# Mutating a minibinder against a *Microbacterium* DUF3846 protein

Let's begin with the surface the binder covers. Our target is a DUF3846 domain-containing protein from *Microbacterium*, and the site is built from helices and loops. At one end, a proline lies beside a greasy stretch of tryptophan, leucine and methionine. Toward the other, arginines sit among aromatic and aliphatic side chains.

Here is the target: MVQGIIIPADNTAPLRASALDSLADYQRAVGGWFEAVDIPDLGVTMYVNEEGLIRDLPYNRRVTFLWRFHVPQARDARLVGDVAVVGLTDSHGETTELPNELRERLLEPGVYRVRSRERGKDQWHEEPIDRNDYVETVIWAALLLEMSPALEVRIESVEDLGEASE

And here is our starting binder: GFEDEIEDAIDAVEDQIETLYGSYVDVRDAFRDGDDAAFKEHSYTNFENAIVLGLLVDDLQFLLMKRARR

The two are predicted to dock like this:
């Protein structure tokens, strides 16, 4: 059993922790049979409904942009329905917990900034985007990258009272 | 209905295009006036408006993709 995170397709519904152990737990979370979508750079697997488009499940903007930002090959993809997020499968084939830092970002408010630079340059520029929600910040960063593919884009966590300096 | 959702999404895109044009005019006028502080402020607003437009277009594209599959 792992403590996963459910990302609902309803953008007004908060992300939530959920215990995921049995096959039935995963099926209940996504509303049916599911397939795996890995995001190695985040250390997670997302489980999505494999019939979601056929069943007209609602667009899940948050997981779609989370995928696109971290997996460039997913740029044209769209994910639908509620999604269950867990850690990557280990070398023994067992599901793992999400990395603690990512879990905190997904479930707790924070302060985030977006930085960009031209590929091959050293200087980072601060984009004028300050958000307290990690996933919203990812969406904005992904859209910036889609508009300007020659950029490198990264997200930084900052303290509530201070300004981080690079 | 579904067609009503598409019309609402089109309306949202059109409204945001007007908003973006307005913030562009503000940037242009600040630049022409040599007002560096206004230029920076309006450039921030215009950037935000462009991002919001991108989000609204993504929503509309999803709805149009669903219609095409039917």
């Amino acid at each position: 059993m792992v403590q996963g995170i459910i990302i609902p397709a309803d953008n007004t519904a908060p992300l939530r922790a959920s215990a995921l152990d049995s096959l039935a737990d995963y099926q209940r979370a996504v509303g049916g049979w599911f397939e795996a979508v890995d995001i190695p750079d985040l250390g997670v697997t997302m489980y999505v409904n494999e019939e979601g488009l056929i069943r007209d499940l609602p667009y899940n903007r948050r997981v779609t942009f989370l995928w696109r930002f971290h997996v460039p090959q997913a740029r044209d993809a769209r994910l639908v329905g509620d999604v269950a997020v867990v850690g990557l499968t280990d070398s023994h084939g067992e599901t793992t917990e999400l990395p603690n830092e990512l879990r905190e970002r997904l479930l707790e408010p924070g302060v985030y900034r977006v930085r960009s630079r031209e590929r091959g340059k050293d200087q980072w520029h601060e984009e004028p985007i300050d958000r307290n929600d990690y996933v919203e910040t990812v969406i904005w960063a992904a859209l910036l990258l889609e508009m300007s593919p020659a950029l490198e884009v990264r997200i930084e966590s900052v303290e509530d009272l201070g300004e981080a300096s690079e | 209905g579904f067609e009503d959702e598409i019309e609402d999404a089109i309306d949202a895109v059109e409204d945001q295009i007007e908003t973006l044009y307005g913030s562009y005019v503000d940037v242009r006028d600040a630049f022409r006036d040599g007002d560096d502080a206004a230029f920076k402020e309006h450039s921030y607003t215009n950037f935000e408006n462009a991002i919001v437009l991108g989000l609204l277009v993504d929503d509309l594209q999803f709805l149009l993709m669903k219609r095409a599959r039917r």

The binder has 70 residues and lays its second helix, which holds every position we will change, along that surface. All the structures and binding effects I describe are calculated, with no measurement behind them. Each mutant is made from, and compared with, the best design so far, which I call the current lead.

## Tyr44Ala and Phe62Trp

We start with a pair of mutations. The binder's Tyr44 rests on target Pro128, while its Phe62 lies against target Tyr59, Arg78 and Val80.

Together they are predicted to be helpful, and this mutant becomes the current lead. Ala44 still meets the proline, Trp62 additionally reaches target Leu53, and binder Asp58 gains a backbone hydrogen bond with target Arg78. Less bulk at 44 or more surface at 62 could be responsible; this mutant cannot separate them.

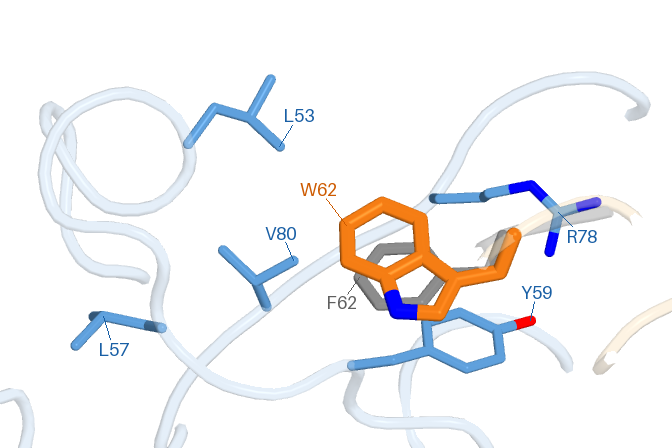
Phe62Trp, with the old side chain in gray, the new one in orange, and target Leu53, Leu57, Tyr59, Arg78 and Val80 in blue. Each close-up shows one of several predicted models, with close polar atoms joined by dashes; the text follows the consensus of the predictions, so the two can differ.

## Val52Met and Asp58Glu

The binder's Val52 touches target Trp140. Its Asp58 forms salt bridges with target Arg68 and Arg78, hydrogen-bonds to Tyr59, leans on Phe65 and has that backbone bond with Arg78.

Lengthening both side chains is predicted to be very harmful, so we keep the current lead. The mutant cannot be placed reliably on the target. Perhaps glutamate overshoots its partners or methionine crowds the tryptophan, but we have no contacts to check.

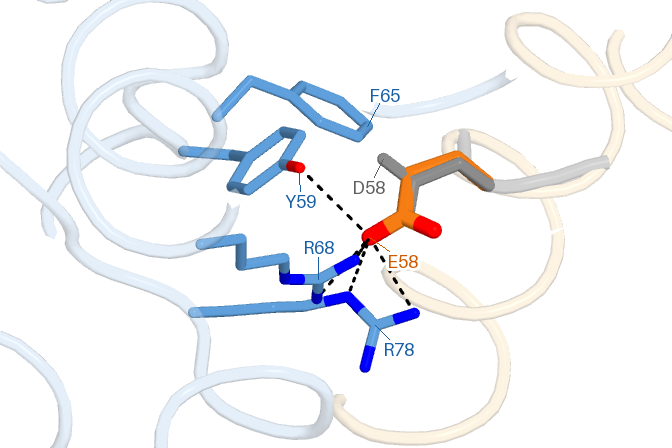
Asp58Glu with target Tyr59, Phe65, Arg68 and Arg78.

## Leu55Phe and Asp58Leu

Now the same aspartate, paired with the target's arginines, becomes leucine. Meanwhile binder Leu55, which sits against target Arg61 and Leu143, becomes aromatic.

This pair is also predicted to be severely harmful, and we drop it. Again, no trustworthy bound arrangement emerges. Leaving the arginines without a countercharge is a plausible cause, though the larger ring at 55 may contribute.

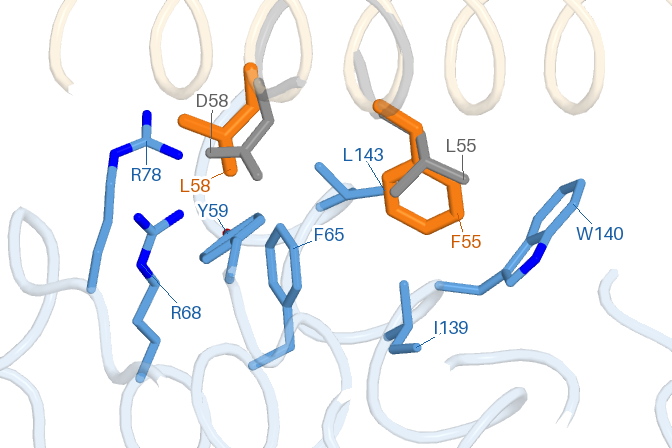
Asp58Leu and Leu55Phe, overlaid on the earlier design's pose, with target Tyr59, Phe65, Arg68, Arg78, Ile139, Trp140 and Leu143.

## Glu48Arg

In the current lead, Glu48 lies against target Trp140. What happens if we reverse its charge?

The reversal is predicted to be helpful, and we carry it forward. Arg48 keeps the tryptophan contact and hydrogen-bonds to the backbone of target Pro128. Arginine likely suits this spot because its long stem can follow the ring while its tip donates a hydrogen bond, which a carboxylate cannot do.

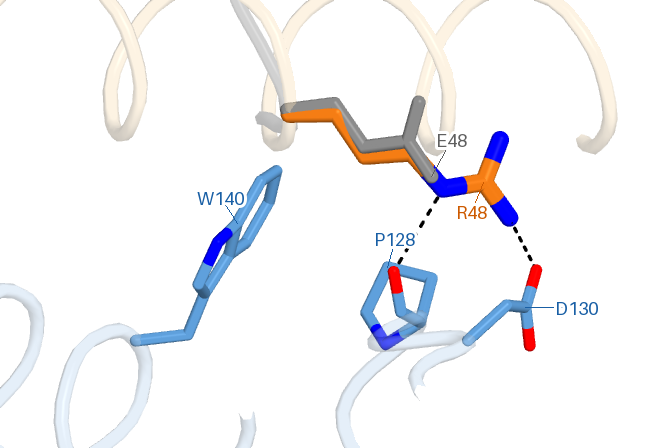
Glu48Arg beside target Pro128, Asp130 and Trp140.

## Phe47Leu

Next door, the binder's Phe47 spreads across target Glu127, Pro128, Ile129 and Leu144. Leucine is smaller but still hydrophobic.

The swap is predicted to be helpful and joins the current lead. Leu47 touches only Pro128. Binder Ile51 trades target Leu144 and Met147 for Ile129, and binder Asp58 settles against target Tyr59. The helix may seat more comfortably, but the contacts alone don't explain the gain.

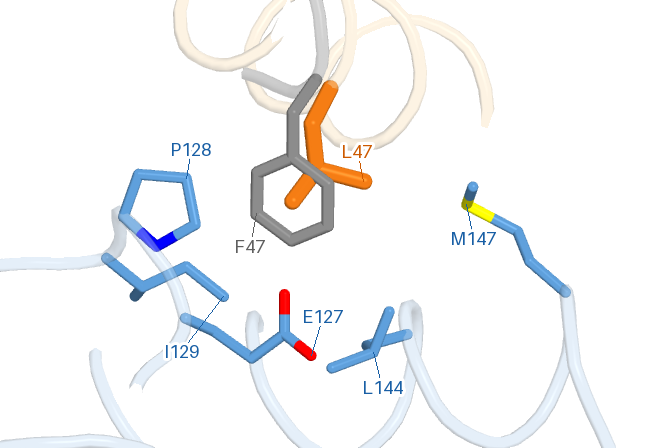
Phe47Leu among target Glu127, Pro128, Ile129, Leu144 and Met147.

## Gln61Asp

The binder's Gln61 only grazes target Arg78. Aspartate puts a negative charge there.

This is predicted to be harmless but no real improvement, so glutamine stays. Asp61 does form a salt bridge with Arg78. Possibly the cost of pulling water off the charges cancels the attraction.

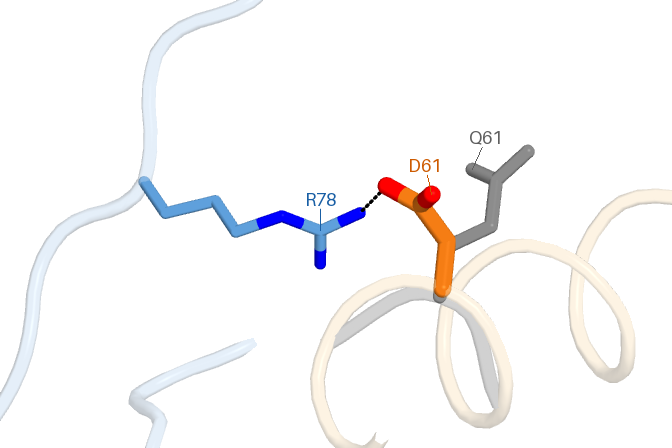
Gln61Asp next to target Arg78.

## Asp58Asn

Back to binder Asp58, which sits among target Tyr59, Phe65, Arg68 and Arg78. Asparagine has nearly its shape, without the charge.

The mutation is predicted to be harmful, and we set it aside. Asn58 hydrogen-bonds to Tyr59 and Arg78 and still touches Phe65, but the salt bridges are gone. That suggests the charge itself matters here.

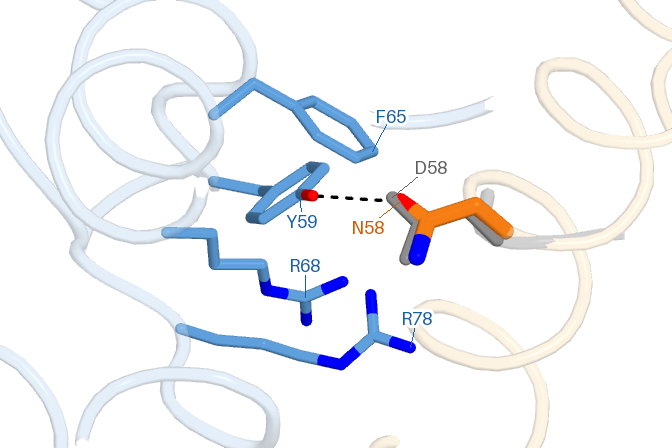
Asp58Asn surrounded by target Tyr59, Phe65, Arg68 and Arg78.

## Asp58His

Suppose that aspartate, bridging target Arg68 and Arg78, becomes histidine instead.

The predicted effect is strongly harmful, and Asp58 remains. His58 touches target Phe65 and hydrogen-bonds to target Arg78 and Glu146, but loses Tyr59 and Arg68. A bulkier, mostly neutral ring probably matches neither the shape nor the charge of this site.

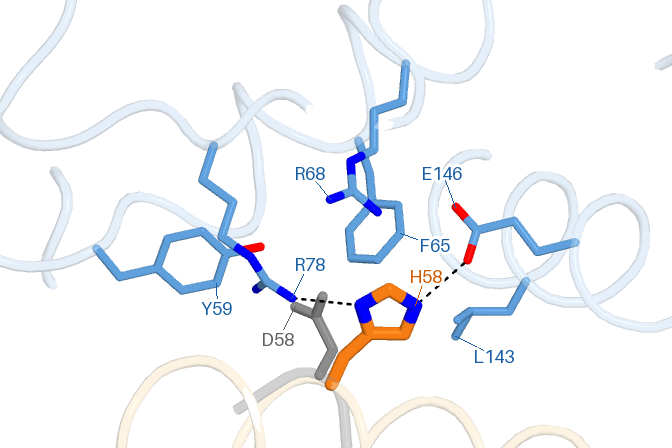
Asp58His with target Tyr59, Phe65, Arg68, Arg78, Leu143 and Glu146.

## Trp62Phe

Here we restore the starting residue at binder position 62, where tryptophan covers target Leu53, Tyr59, Arg78 and Val80.

Going back is predicted to be harmless, about level with the current lead, which keeps Trp62. Phenylalanine gives up only Leu53, so that contact seems to add little.

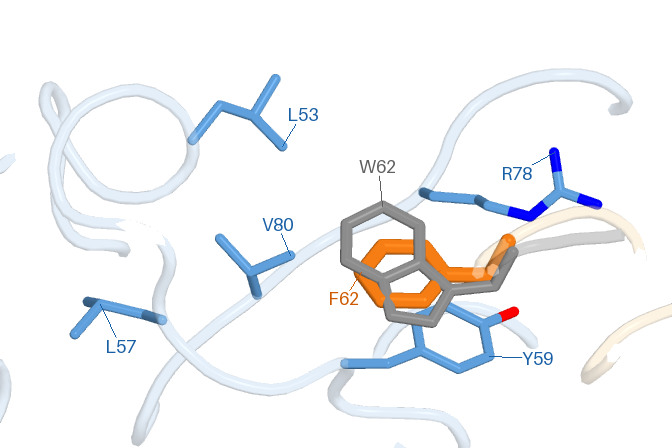
Trp62Phe against target Leu53, Leu57, Tyr59, Arg78 and Val80.

## Ala44Gly

The binder's Ala44 rests on target Pro128, and glycine removes its methyl group.

The loss is predicted to be harmless, with no gain either, and we stay with alanine. Gly44 hardly reaches the proline, so close contact here appears to be dispensable.

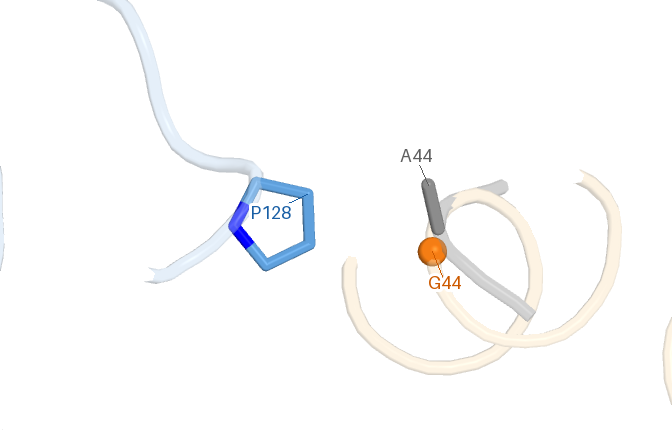
Ala44Gly beside target Pro128.

## Ile51Gln and Val52Ala

On the greasy stretch, binder Ile51 nestles against target Ile129, Trp140 and Leu143, and binder Val52 also touches Trp140. One turns polar and the other shrinks.

The combination is predicted to be very harmful and is not kept. Gln51 hydrogen-bonds to the backbone of Trp140 and contacts target Trp140, Leu143 and Met147, while Ala52 only skims the tryptophan. Binder Leu55 picks up target Phe65, but binder Arg48 loses its hold on Pro128 and Trp140. Poorer hydrophobic cover around the tryptophan is a likely cause, though we cannot divide the blame.

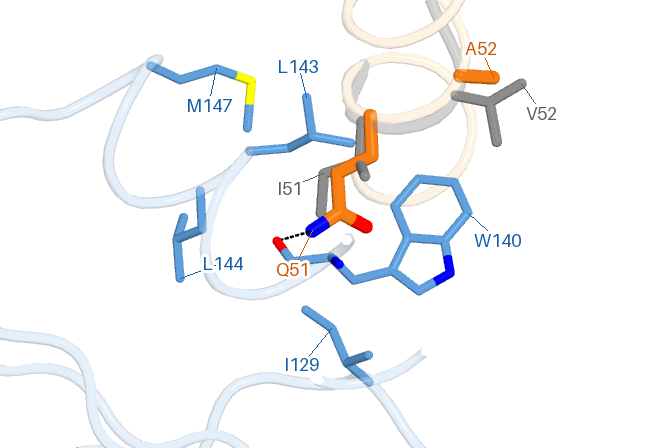
Ile51Gln and Val52Ala with target Ile129, Trp140, Leu143, Leu144 and Met147.

## Trp62Ile

Now a branched aliphatic side chain replaces the binder's ring over target Leu53, Tyr59, Arg78 and Val80.

Isoleucine is predicted to be harmful, so tryptophan stays. Ile62 retains only Tyr59 and Arg78. Binder Asp58 touches Arg78 but loses the backbone bond with it, while binder Met65 reaches that arginine and binder Lys66 hydrogen-bonds to the backbone of target Leu57. Since phenylalanine is tolerated, this patch seems to prefer a flat ring that extends to Val80.

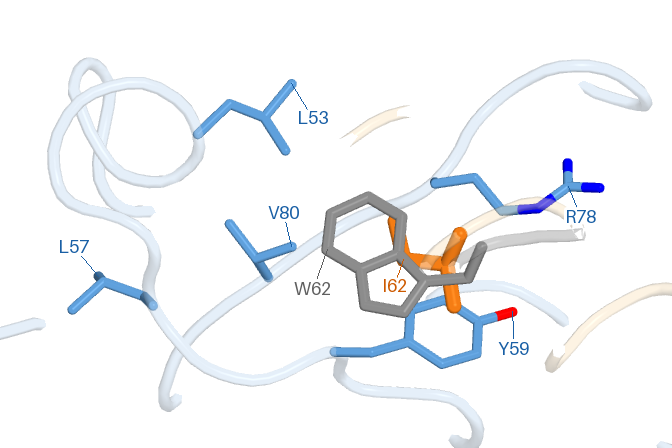
Trp62Ile against target Leu53, Leu57, Tyr59, Arg78 and Val80.

## Ala44Tyr

This mutant returns binder Ala44, on target Pro128, to the original tyrosine.

That reversal is predicted to be harmful, and we keep alanine. Tyr44 still touches the proline and binder Met65 gains target Arg78, so the contacts offer no clear cause. Taken with Trp62Phe, though, it suggests that Tyr44Ala supplies most of our first mutant's benefit.

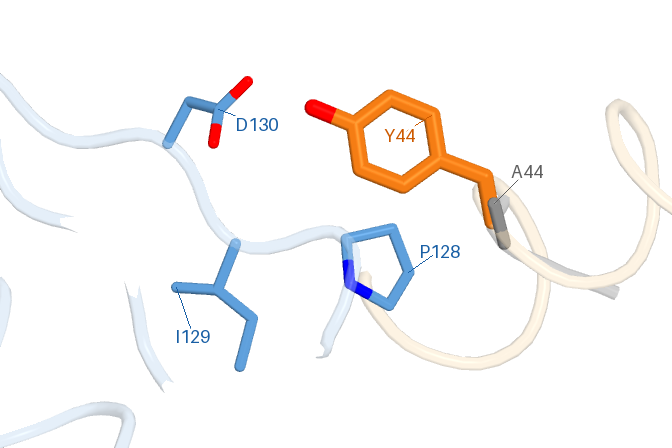
Ala44Tyr near target Pro128, Ile129 and Asp130.

## Ala50Ser

The binder's Ala50 touches target Met147. Serine adds a hydroxyl.

The addition is predicted to be harmless, and with nothing gained the current lead stands. Ser50 keeps the methionine contact, presumably because it is small enough to occupy much the same space.

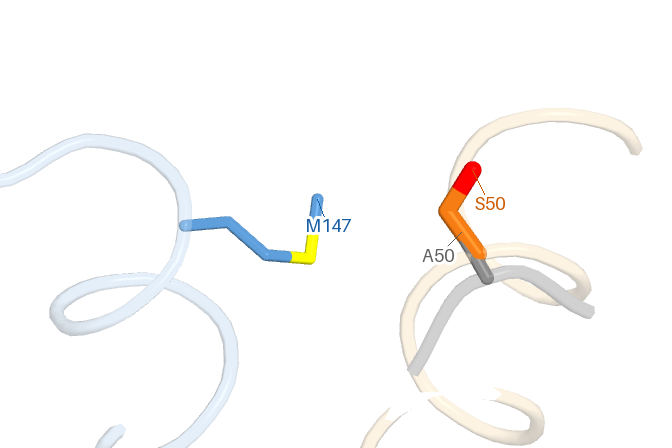
Ala50Ser next to target Met147.

## Arg48Thr and Leu55Trp

Binder Arg48, which bonds to the backbone of target Pro128 and lies along Trp140, gets shorter. Binder Leu55, against target Arg61 and Leu143, gets much larger.

Together these are predicted to be harmful, and neither is kept. Thr48 touches Trp140 but loses the hydrogen bond. Trp55 adds target Ile139, binder Asp58 gains a salt bridge with target Arg61, and binder Met65 meets target Arg78. The lost bond or the added bulk may outweigh these new contacts.

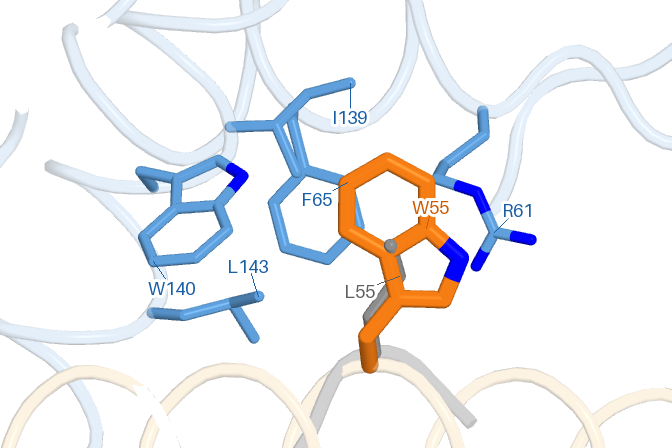
Leu55Trp among target Arg61, Phe65, Ile139, Trp140 and Leu143.

## Ala44Phe

At binder position 44, where alanine meets target Pro128, we now try a ring without tyrosine's hydroxyl.

Phenylalanine is predicted to be very harmful, so alanine stays. It touches the same proline, and the contacts don't explain the size of the penalty. With glycine tolerated and both rings disfavored, I infer that bulk hinders this end of the helix from settling.

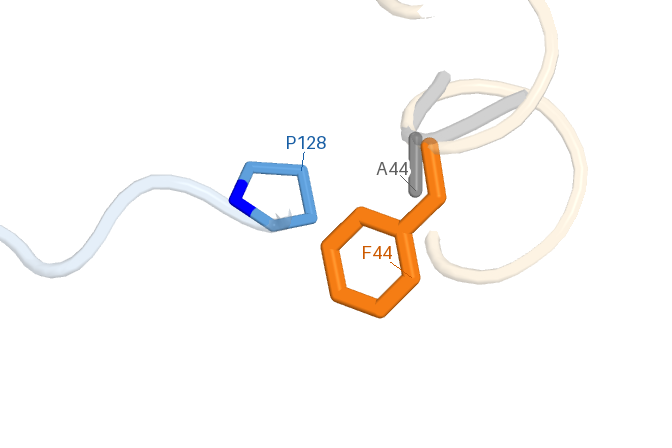
Ala44Phe beside target Pro128.

## Arg48Pro

This time binder Arg48, with its links to target Pro128 and Trp140, changes alone.

Proline is predicted to be harmful, and we retain arginine. Pro48 still meets Trp140 and binder Leu47 gains target Glu127, but the hydrogen bond to Pro128 disappears. That loss may matter, as may proline's tendency to distort a helix.

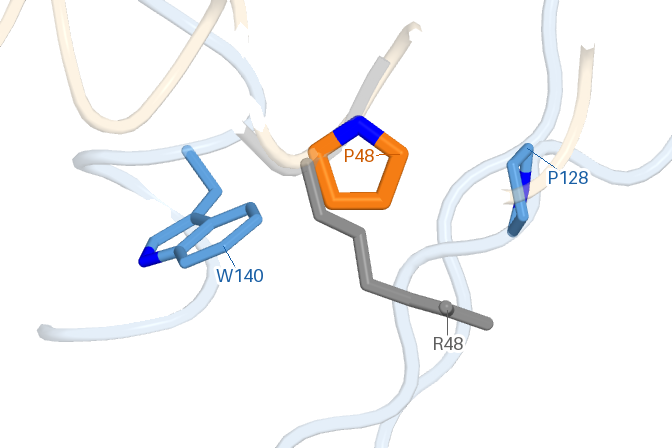
Arg48Pro with target Pro128 and Trp140.

## Asp59Glu

The binder's Asp59 forms a salt bridge with target Arg61. Glutamate carries the same charge one carbon farther out.

The extension is predicted to be harmless, about even with the current lead, which is unchanged. Glu59 merely brushes target Tyr59 and Arg61, which suggests that this salt bridge contributes little.

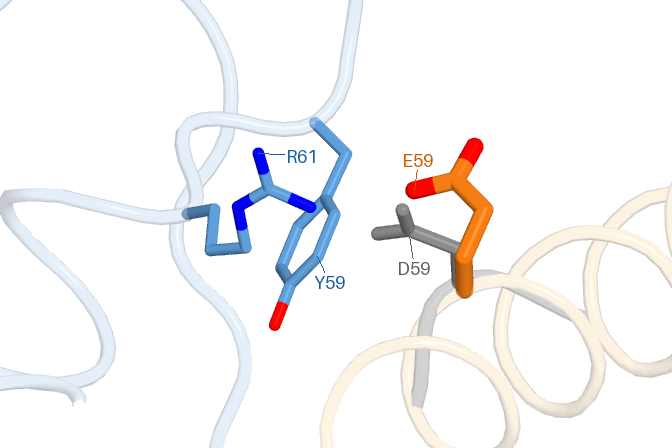
Asp59Glu near target Tyr59 and Arg61.

## Tyr44Ala, Phe47Leu, Glu48Arg and Phe62Trp together

Our best design overall carries these four mutations, a combination predicted to be very helpful relative to the start, and its interface is modelled with confidence.

Here is its sequence: GFEDEIEDAIDAVEDQIETLYGSYVDVRDAFRDGDDAAFKEHSATNLRNAIVLGLLVDDLQWLLMKRARR

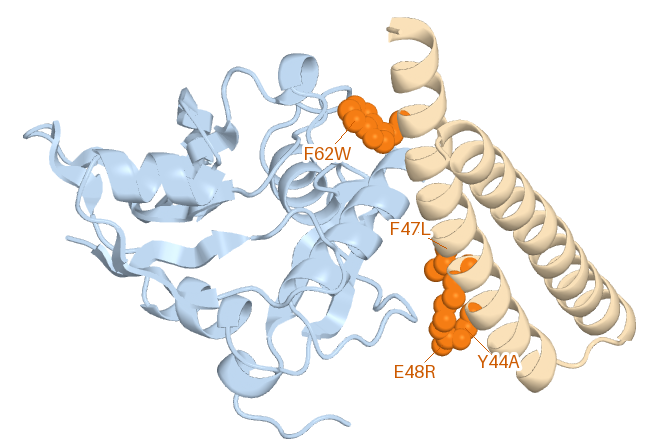
The whole final complex, with the target pale blue, the binder pale orange, and side chains that differ from the start as orange spheres.

So what does this target want from a binder? The predictions favor aspartate at binder position 58, short and negatively charged, facing target Arg68 and Arg78, with an aromatic ring nearby at 62. Around target Trp140 and Leu143, they favor keeping the binder's hydrophobic Ile51, Val52 and Leu55, although we only see those changed in double mutants. Near target Pro128, they favor arginine at 48, leucine over phenylalanine at 47, and a small residue at 44.

Binder positions 50, 59 and 61 accept the modest changes we try, and a salt bridge from 59 or 61 makes little predicted difference. What the predictions advise against is a large ring at 44, proline at 48, isoleucine in place of the ring at 62, and giving up the aspartate at 58.